# Minibinder mutations against a Streptomyces YCII-related domain-containing protein

Target sequence: MRLVYVAMTCKAAKPVTDPEVVNSALRWADHEHGALEHARIHMSRTGACAVLFINSRAPADAQDYCRKLVIQALDGEPALAGWSLSECTPLPSL

Starting binder: HEPLSEAERELLRRAARLSRQTGIDMEEMLRDAKEIVREFRRRGRFSEELLDALIKAFRPILRRAGVSEEDVDEFARRAREALGAA

In silico complex, binder last:
């Protein structure tokens, strides 16, 4: 199991506060691979951050996969318009 | 079971303050980080590299939320100490 820490930033005056919006967007973006085992999402005043749990179905570079996944999720969810990926930090493999 | 150490108590006080400042549930973030550390220890995979990665992930999150560099550094120092003892 590979873990990747990501952060997303939003400049909107009323950012999304429901982590399920972010979770659903990530699940939608992961539909081709089914590699996102779990996500622990924390909402903030300025966006969100998450720990993404990536299984072996993803490409070997989990950080690159998560970067693309988040960008696709943000592009695919209208409620997250104006959000951008601001951090993507890999953790050691389990 | 065992009572919280003074270091853990101080970290939680700072986390509560930062939560009010940022809107992030910093106490929940710390609980998740502790669970990650415990899982790595259980599997014999704990290392200082894990702590470095967790701290590296926390810093920019706090900076973008407007936390001063001094407070970011102090939180990072205390979080590293507490997570290392987990």

All structures here are predicted, and every binding outcome is computed from their interfaces rather than measured.

## p.Phe40Trp

What happens when tryptophan replaces Phe40 in the binder's second helix?

The mutant is predicted to bind far more weakly than the starting design, which remains the running best. Phe40 lies against target Pro92, Ser93 and Leu94, whereas the mutant cannot be placed reliably. The larger indole may not fit there.

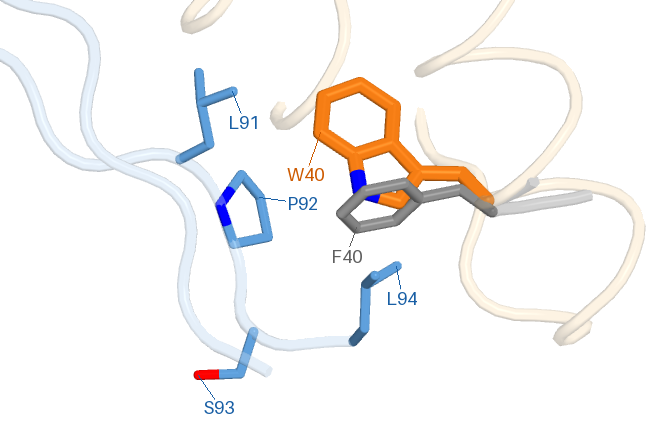
p.Phe40Trp overlaid on the earlier pose near target Leu91 to Leu94, with the old side chain gray, the new one orange and the target blue. The close-ups each come from a single predicted structure, whose polar contacts are dashed; a bond that most other predictions lack is treated as absent in the text.

## p.Ile24Val

How does shortening Ile24, in the loop after the binder's first helix, affect the complex?

The mutation is predicted to be deleterious and is dropped. Ile24 rests on target Ser44, and with valine the binding position becomes uncertain. Losing a methylene may loosen the packing in this design.

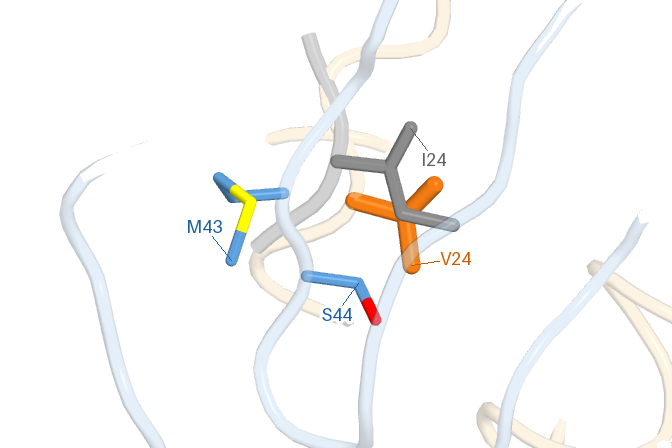
p.Ile24Val overlaid on the earlier pose beside target Met43 and Ser44.

## p.Asp32Asn/p.Glu49Ala/p.Ala57Val

What follows from removing acids in the second and third helices while enlarging Ala57?

This mutant ranks lower than the running best. Binder Asp32 forms a salt bridge with target Arg40 and a hydrogen bond with His42, while Glu49 touches target Pro92 and Ala57 meets target Tyr5 and Thr89. Asparagine cannot keep the salt bridge, but with no dependable model the cause stays open.

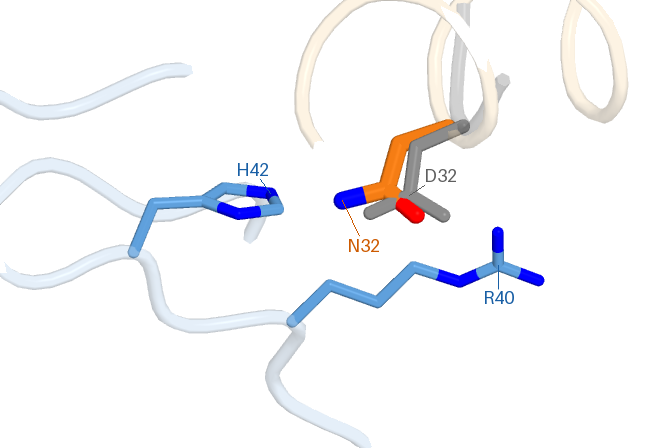
p.Asp32Asn overlaid on the earlier pose near target Arg40 and His42.

## p.Ile24Val/p.Glu35Arg/p.Arg45Tyr

How does Val24 fare alongside a charge reversal in the second helix and a tyrosine in the following loop?

The combination is predicted to destabilize the complex and is discarded. Binder Glu35 pairs with target Arg40, which an arginine would probably repel, and binder Arg45 only grazes target Ser93. The mutant's placement is unresolved, and Val24 already ranks lower alone, so repulsion need not be the cause.

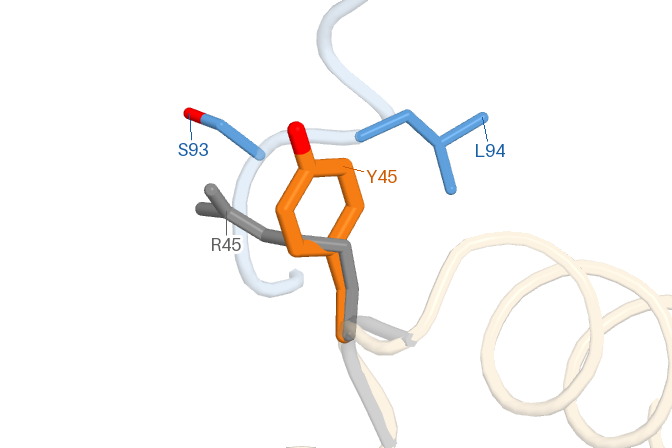
p.Arg45Tyr overlaid on the earlier pose near target Ser93 and Leu94.

## p.Met29Ile/p.Ala65Thr

What do β-branched residues do at position 29 in the second helix and 65 in the third?

Weaker binding is predicted, so neither is kept. Binder Met29 lies against target His42 and Cys49, while Ala65 hardly reaches target Arg45. No convincing arrangement emerges to show which mutation is responsible.

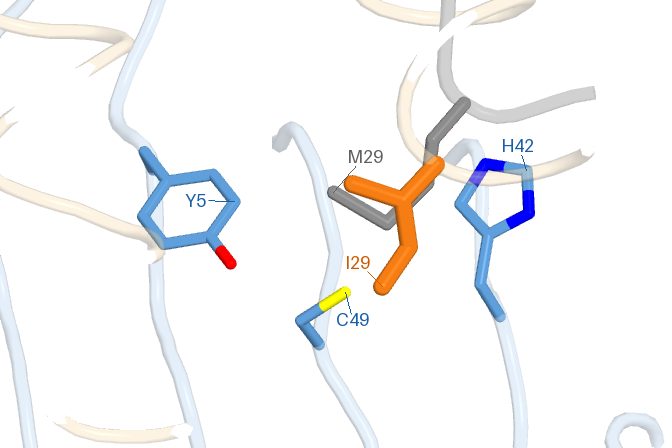
p.Met29Ile with target Tyr5, His42 and Cys49.

## p.Gln21Arg/p.Asp32Tyr/p.Phe40Leu

How does the binder respond to arginine in its first helix, with tyrosine and leucine in its second?

The set is predicted to be severely damaging and is rejected. Binder Gln21 makes a backbone hydrogen bond to target Arg45, so arginine could bring like charges together. Tyr32 gives up the charge that pairs with target Arg40, and Leu40 lacks the ring that meets the target's tail. Any could matter, as the mutant has no trustworthy pose.

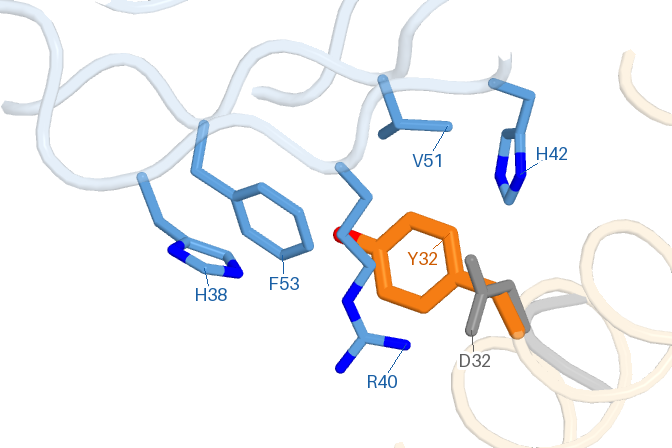
p.Asp32Tyr overlaid on the earlier pose among target His38, Arg40, His42, Val51 and Phe53.

## p.Ile36Trp/p.Glu49Phe

What is the effect of adding aromatic rings to the second and third helices?

The mutant ranks lower, leaving the running best unchanged. Binder Ile36 sits on target Val51, and Glu49 on target Pro92. The rings may be too bulky, though the model is too uncertain to show their contacts.

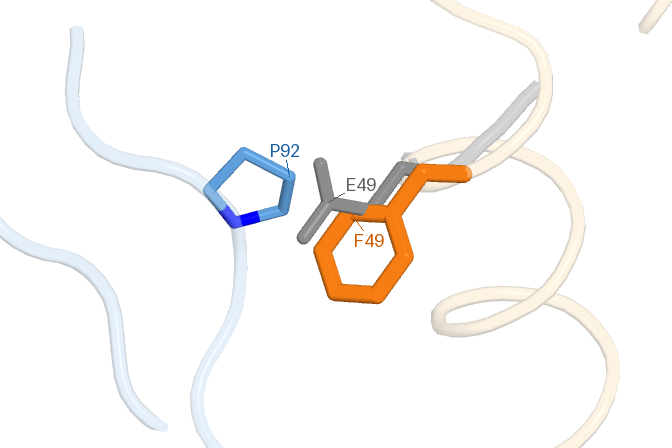
p.Glu49Phe overlaid on the earlier pose beside target Pro92.

## p.Ala33Phe

How does phenylalanine fare in place of Ala33 in the second helix?

It is predicted to be roughly neutral and is not adopted. Ala33 has no consistent partner, and Phe33 only brushes target Val51. Binder Arg20 and Ala57 gain backbone hydrogen bonds to target Arg45 and Tyr5, respectively, but binder Met29, Leu54 and Phe58 lose packing. These changes may cancel.

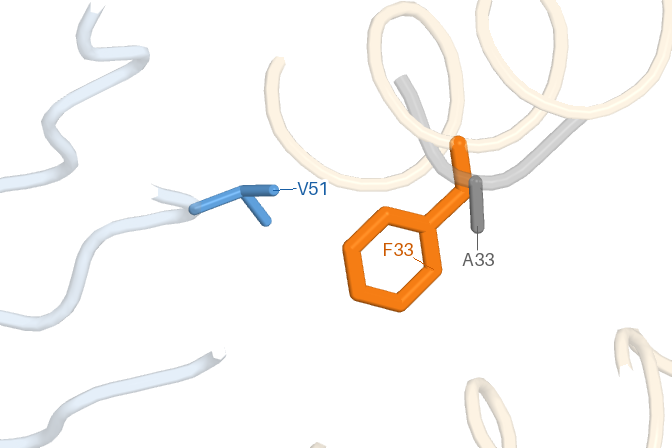
p.Ala33Phe beside target Val51.

## p.Arg20Glu/p.Ala33Phe/p.Pro60Leu

What happens when Phe33 comes with a charge reversal in the first helix and leucine for proline in the third?

Much tighter binding is predicted, and this mutant becomes the running best. The binder shifts on the target. Where Arg20 barely reaches target Arg45, Glu20 makes a backbone hydrogen bond to it and offers a complementary charge. Phe33 now settles on target Val51. Pro60's contact with target Glu87 gives way to Leu60 against target Tyr5 and Thr89, and leucine may also steady the helix.

Binder Ile36 and Phe40 reach target Phe53, and binder Arg45 pairs with target Glu37, although some contacts with target His42 and Cys49 disappear. No single mutation can be given the credit.

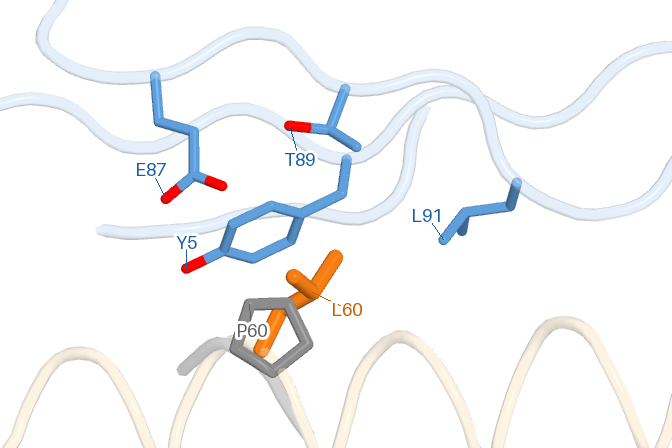
p.Pro60Leu near target Tyr5, Glu87, Thr89 and Leu91, with the old binder overlaid on the new pose.

## p.Thr22Trp/p.Phe40Ser

What comes of enlarging Thr22, near the end of the first helix, while shrinking Phe40?

The pair ranks far lower than the running best and is dropped. Binder Thr22 makes a backbone hydrogen bond to target Arg45, which Trp22 scarcely touches. Ser40 loses the ring's packing on target Phe53 and Leu94. These losses plausibly outweigh new contacts elsewhere, such as binder Ala53 on target Leu91.

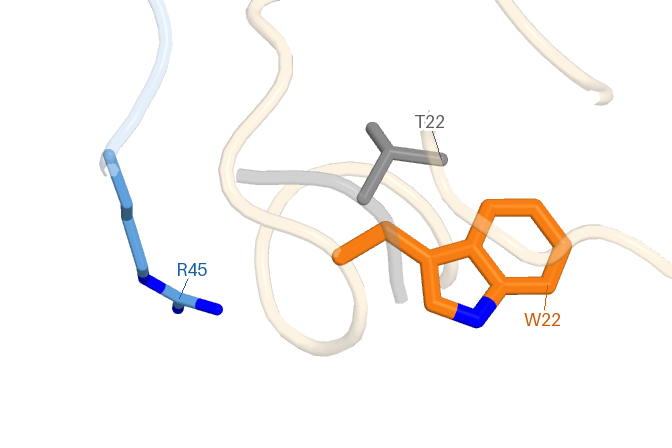
p.Thr22Trp beside target Arg45.

## p.Thr22Gln/p.Phe40Leu/p.Ala57Leu

How do glutamine at 22 and leucines in the second and third helices compare with the running best?

They are predicted to be strongly deleterious and are not kept. Besides altering the contacts of binder Thr22 and Phe40, they add bulk where Ala57 skims target Val51 and Leu91. Crowding or loss of the ring could matter, but the mutant has no reliable placement.

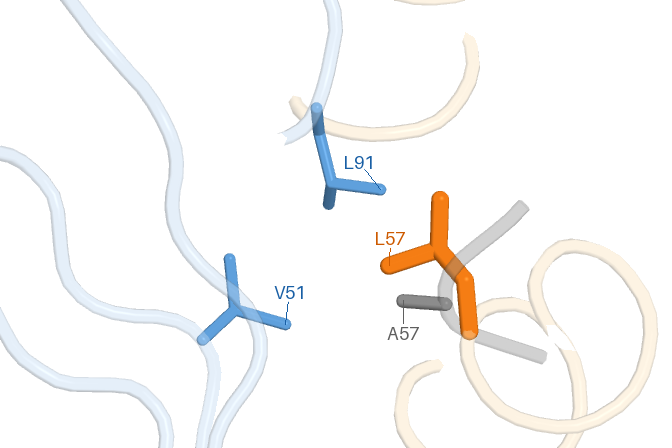
p.Ala57Leu with target Val51 and Leu91.

## p.Lys56Trp

What does tryptophan do in place of Lys56 in the third helix?

It is predicted to destabilize the complex, so lysine stays. Both side chains lie against target Leu91 and Pro92, but binder Phe40, Asp52 and Arg64 lose contact with target Leu94, Pro92 and Ala7, respectively. The rigid ring may displace the binder without finding new partners.

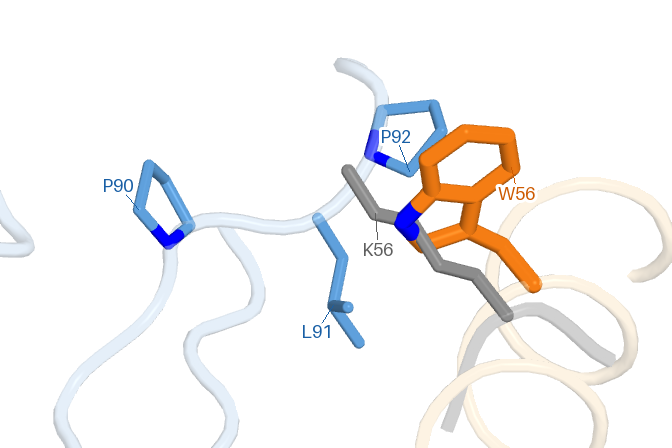
p.Lys56Trp beside target Pro90, Leu91 and Pro92.

## p.Met29Val

How does the second helix respond to valine at position 29?

The mutant is predicted to bind more tightly and becomes the running best. Val29 touches target His42 just as methionine does, while the salt bridge from binder Arg45 to target Glu37 disappears. These contacts do not explain the gain. The similar Ile29 ranks lower in an earlier background with Thr65, so branching alone is no clear guide.

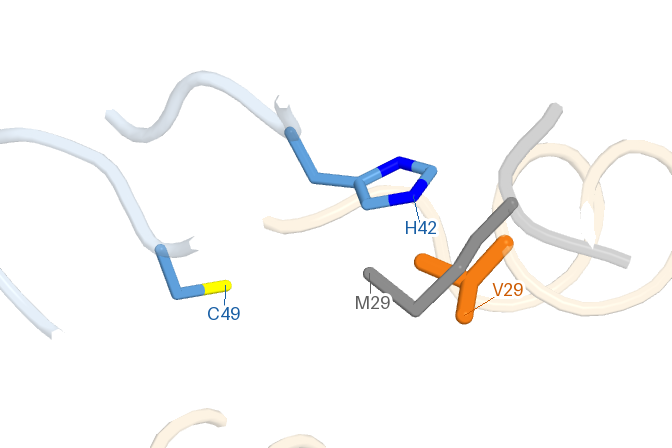
p.Met29Val with target His42 and Cys49.

## p.Ile24Val/p.Ile61Thr

What happens when Val24 returns with a polar residue at position 61 in the third helix?

The pair is predicted to be advantageous and enters the running best. Val24 keeps the contact with target Ser44. Ile61 packs against target Tyr5 and Cys49, whereas Thr61 retains Cys49 and hydrogen-bonds to Tyr5 through backbone and side chain. Binder Ala57 and Arg64 also gain packing on that tyrosine, though binder Asp32 loses its salt bridge to target Arg40.

Threonine's hydroxyl is an appealing explanation, but it is not tested alone, and Val24 may behave differently in the shifted pose.

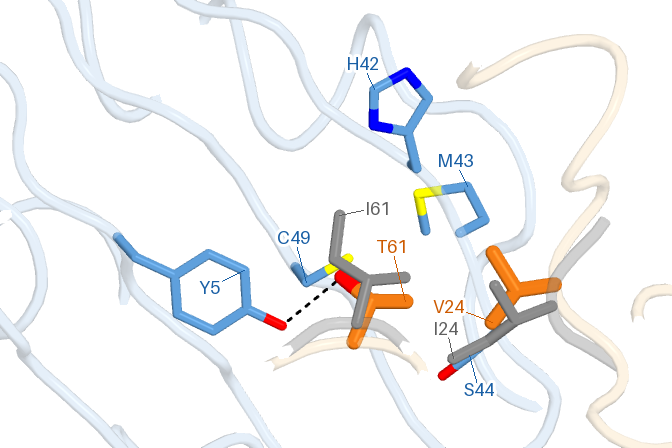
p.Ile61Thr and p.Ile24Val with target Tyr5, His42, Met43, Ser44 and Cys49.

## p.Leu60Glu/p.Arg64His

What is the effect of glutamate and histidine a turn apart in the third helix?

Far weaker binding is predicted, and the running best stands. Binder Arg64 lies along target Tyr5 and Ala7, hydrogen-bonds to Ser86 and forms a salt bridge with Glu87; the shorter His64 makes only glancing contacts. Glu60 keeps leucine's contact with target Tyr5, loses Thr89 and puts a negative charge near Glu87. Repulsion probably compounds the lost attraction.

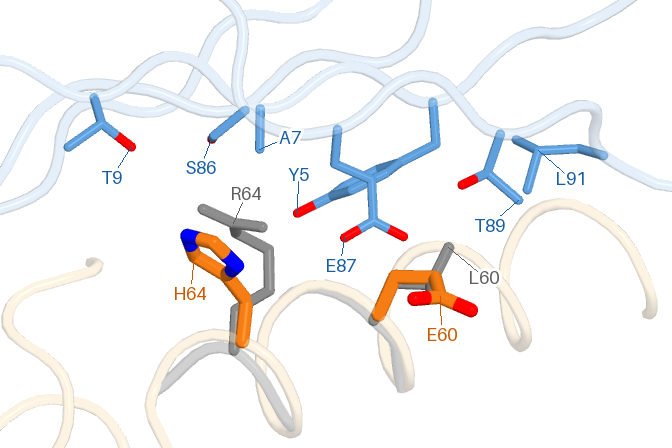
p.Arg64His and p.Leu60Glu with target Tyr5, Ala7, Thr9, Ser86, Glu87, Thr89 and Leu91.

## p.Phe40Leu/p.Asp52Trp/p.Arg64Phe

How does Leu40 fare with aromatic residues at 52 and 64 in the third helix?

This mutant ranks far lower and is discarded. Leu40 loses hold of target Phe53 and Leu94, and Trp52 lacks aspartate's contact with target Pro92. Phe64 keeps target Ala7 and reaches Ser44 and Gly47 to Cys49, but cannot reproduce arginine's polar bonds. Binder Glu49, Leu50 and Lys56 also lose contacts with the target's tail, suggesting a broadly loosened interface.

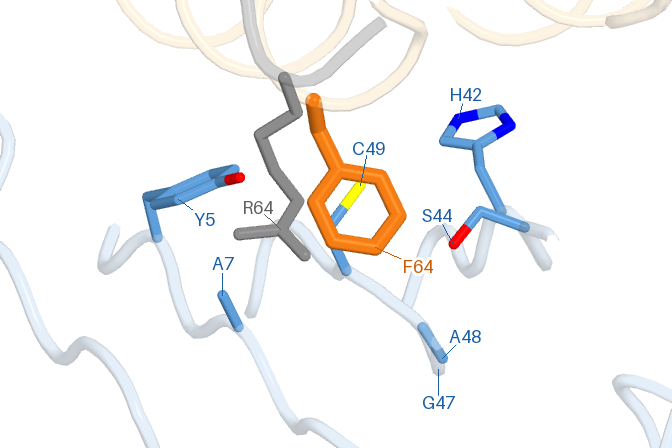
p.Arg64Phe near target Tyr5, Ala7, His42, Ser44 and Gly47 to Cys49, with the old binder overlaid on the new pose.

## p.Ile36Val/p.Asp52Ala/p.Phe58Ile

What follows from trimming side chains in the second and third helices?

The mutations are predicted to be beneficial together and are carried forward. Val36 still meets target Arg40 and Phe53, Ala52 still meets target Pro92, and neither residue at 58 consistently touches the target. Elsewhere, binder Gln21 gains a backbone hydrogen bond to target Arg45, Phe33 reaches target His42, and Glu35 pairs with target Arg40. Smaller side chains may let the helices settle, though their separate effects are unknown.

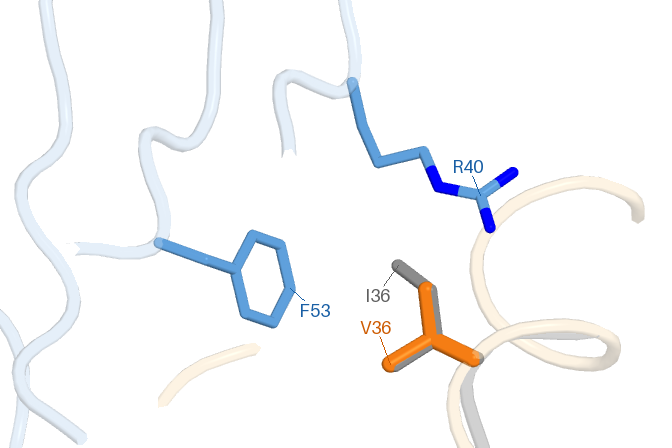
p.Ile36Val with target Arg40 and Phe53.

## What the target favors

The overall best carries p.Arg20Glu/p.Ile24Val/p.Met29Val/p.Ala33Phe/p.Ile36Val/p.Asp52Ala/p.Phe58Ile/p.Pro60Leu/p.Ile61Thr. It has a confidently modelled interface and is predicted to bind far more tightly than the start.

Final binder: HEPLSEAERELLRRAARLSEQTGVDMEEVLRDFKEVVREFRRRGRFSEELLAALIKAIRLTLRRAGVSEEDVDEFARRAREALGAA

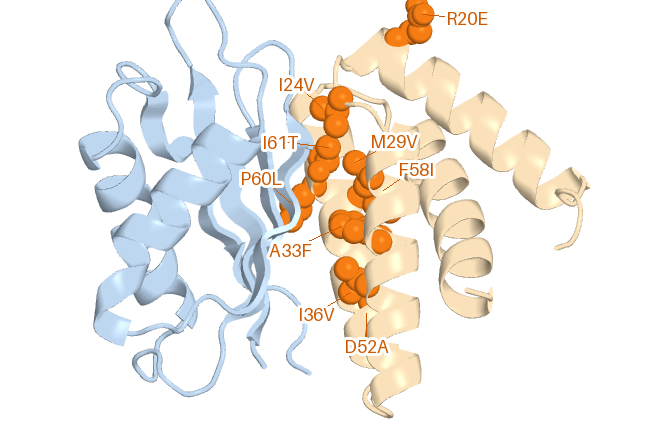
The final complex, with the target pale blue, the binder pale orange and side chains that differ from the start as orange spheres.

The predictions favor a nonpolar face on the binder's second helix: Val29 against target His42, Phe33 against His42 and Val51, Val36 against Phe53, and Phe40 against Phe53 and Leu94. Every mutant replacing Phe40 ranks far lower, although only tryptophan is tested alone.

In the third helix, they favor Leu60 and Thr61 around target Tyr5, and a long, positive Arg64 reaching target Ser86 and Glu87. Small alanines at binder positions 52, 53 and 57, with a flexible Lys56, complete this face.

Around the edges, the favored design has binder residues 20 to 22 making backbone hydrogen bonds to target Arg45, Asp32 hydrogen-bonding to target His42, and Glu35 pairing with target Arg40.

The predictions argue against tryptophan at binder positions 40 and 56. More tentatively, since the evidence comes from combined mutations, they disfavor extra bulk at 22, 36 and 57, losing Arg64, a positive charge facing target Arg40, and a negative charge beside target Glu87.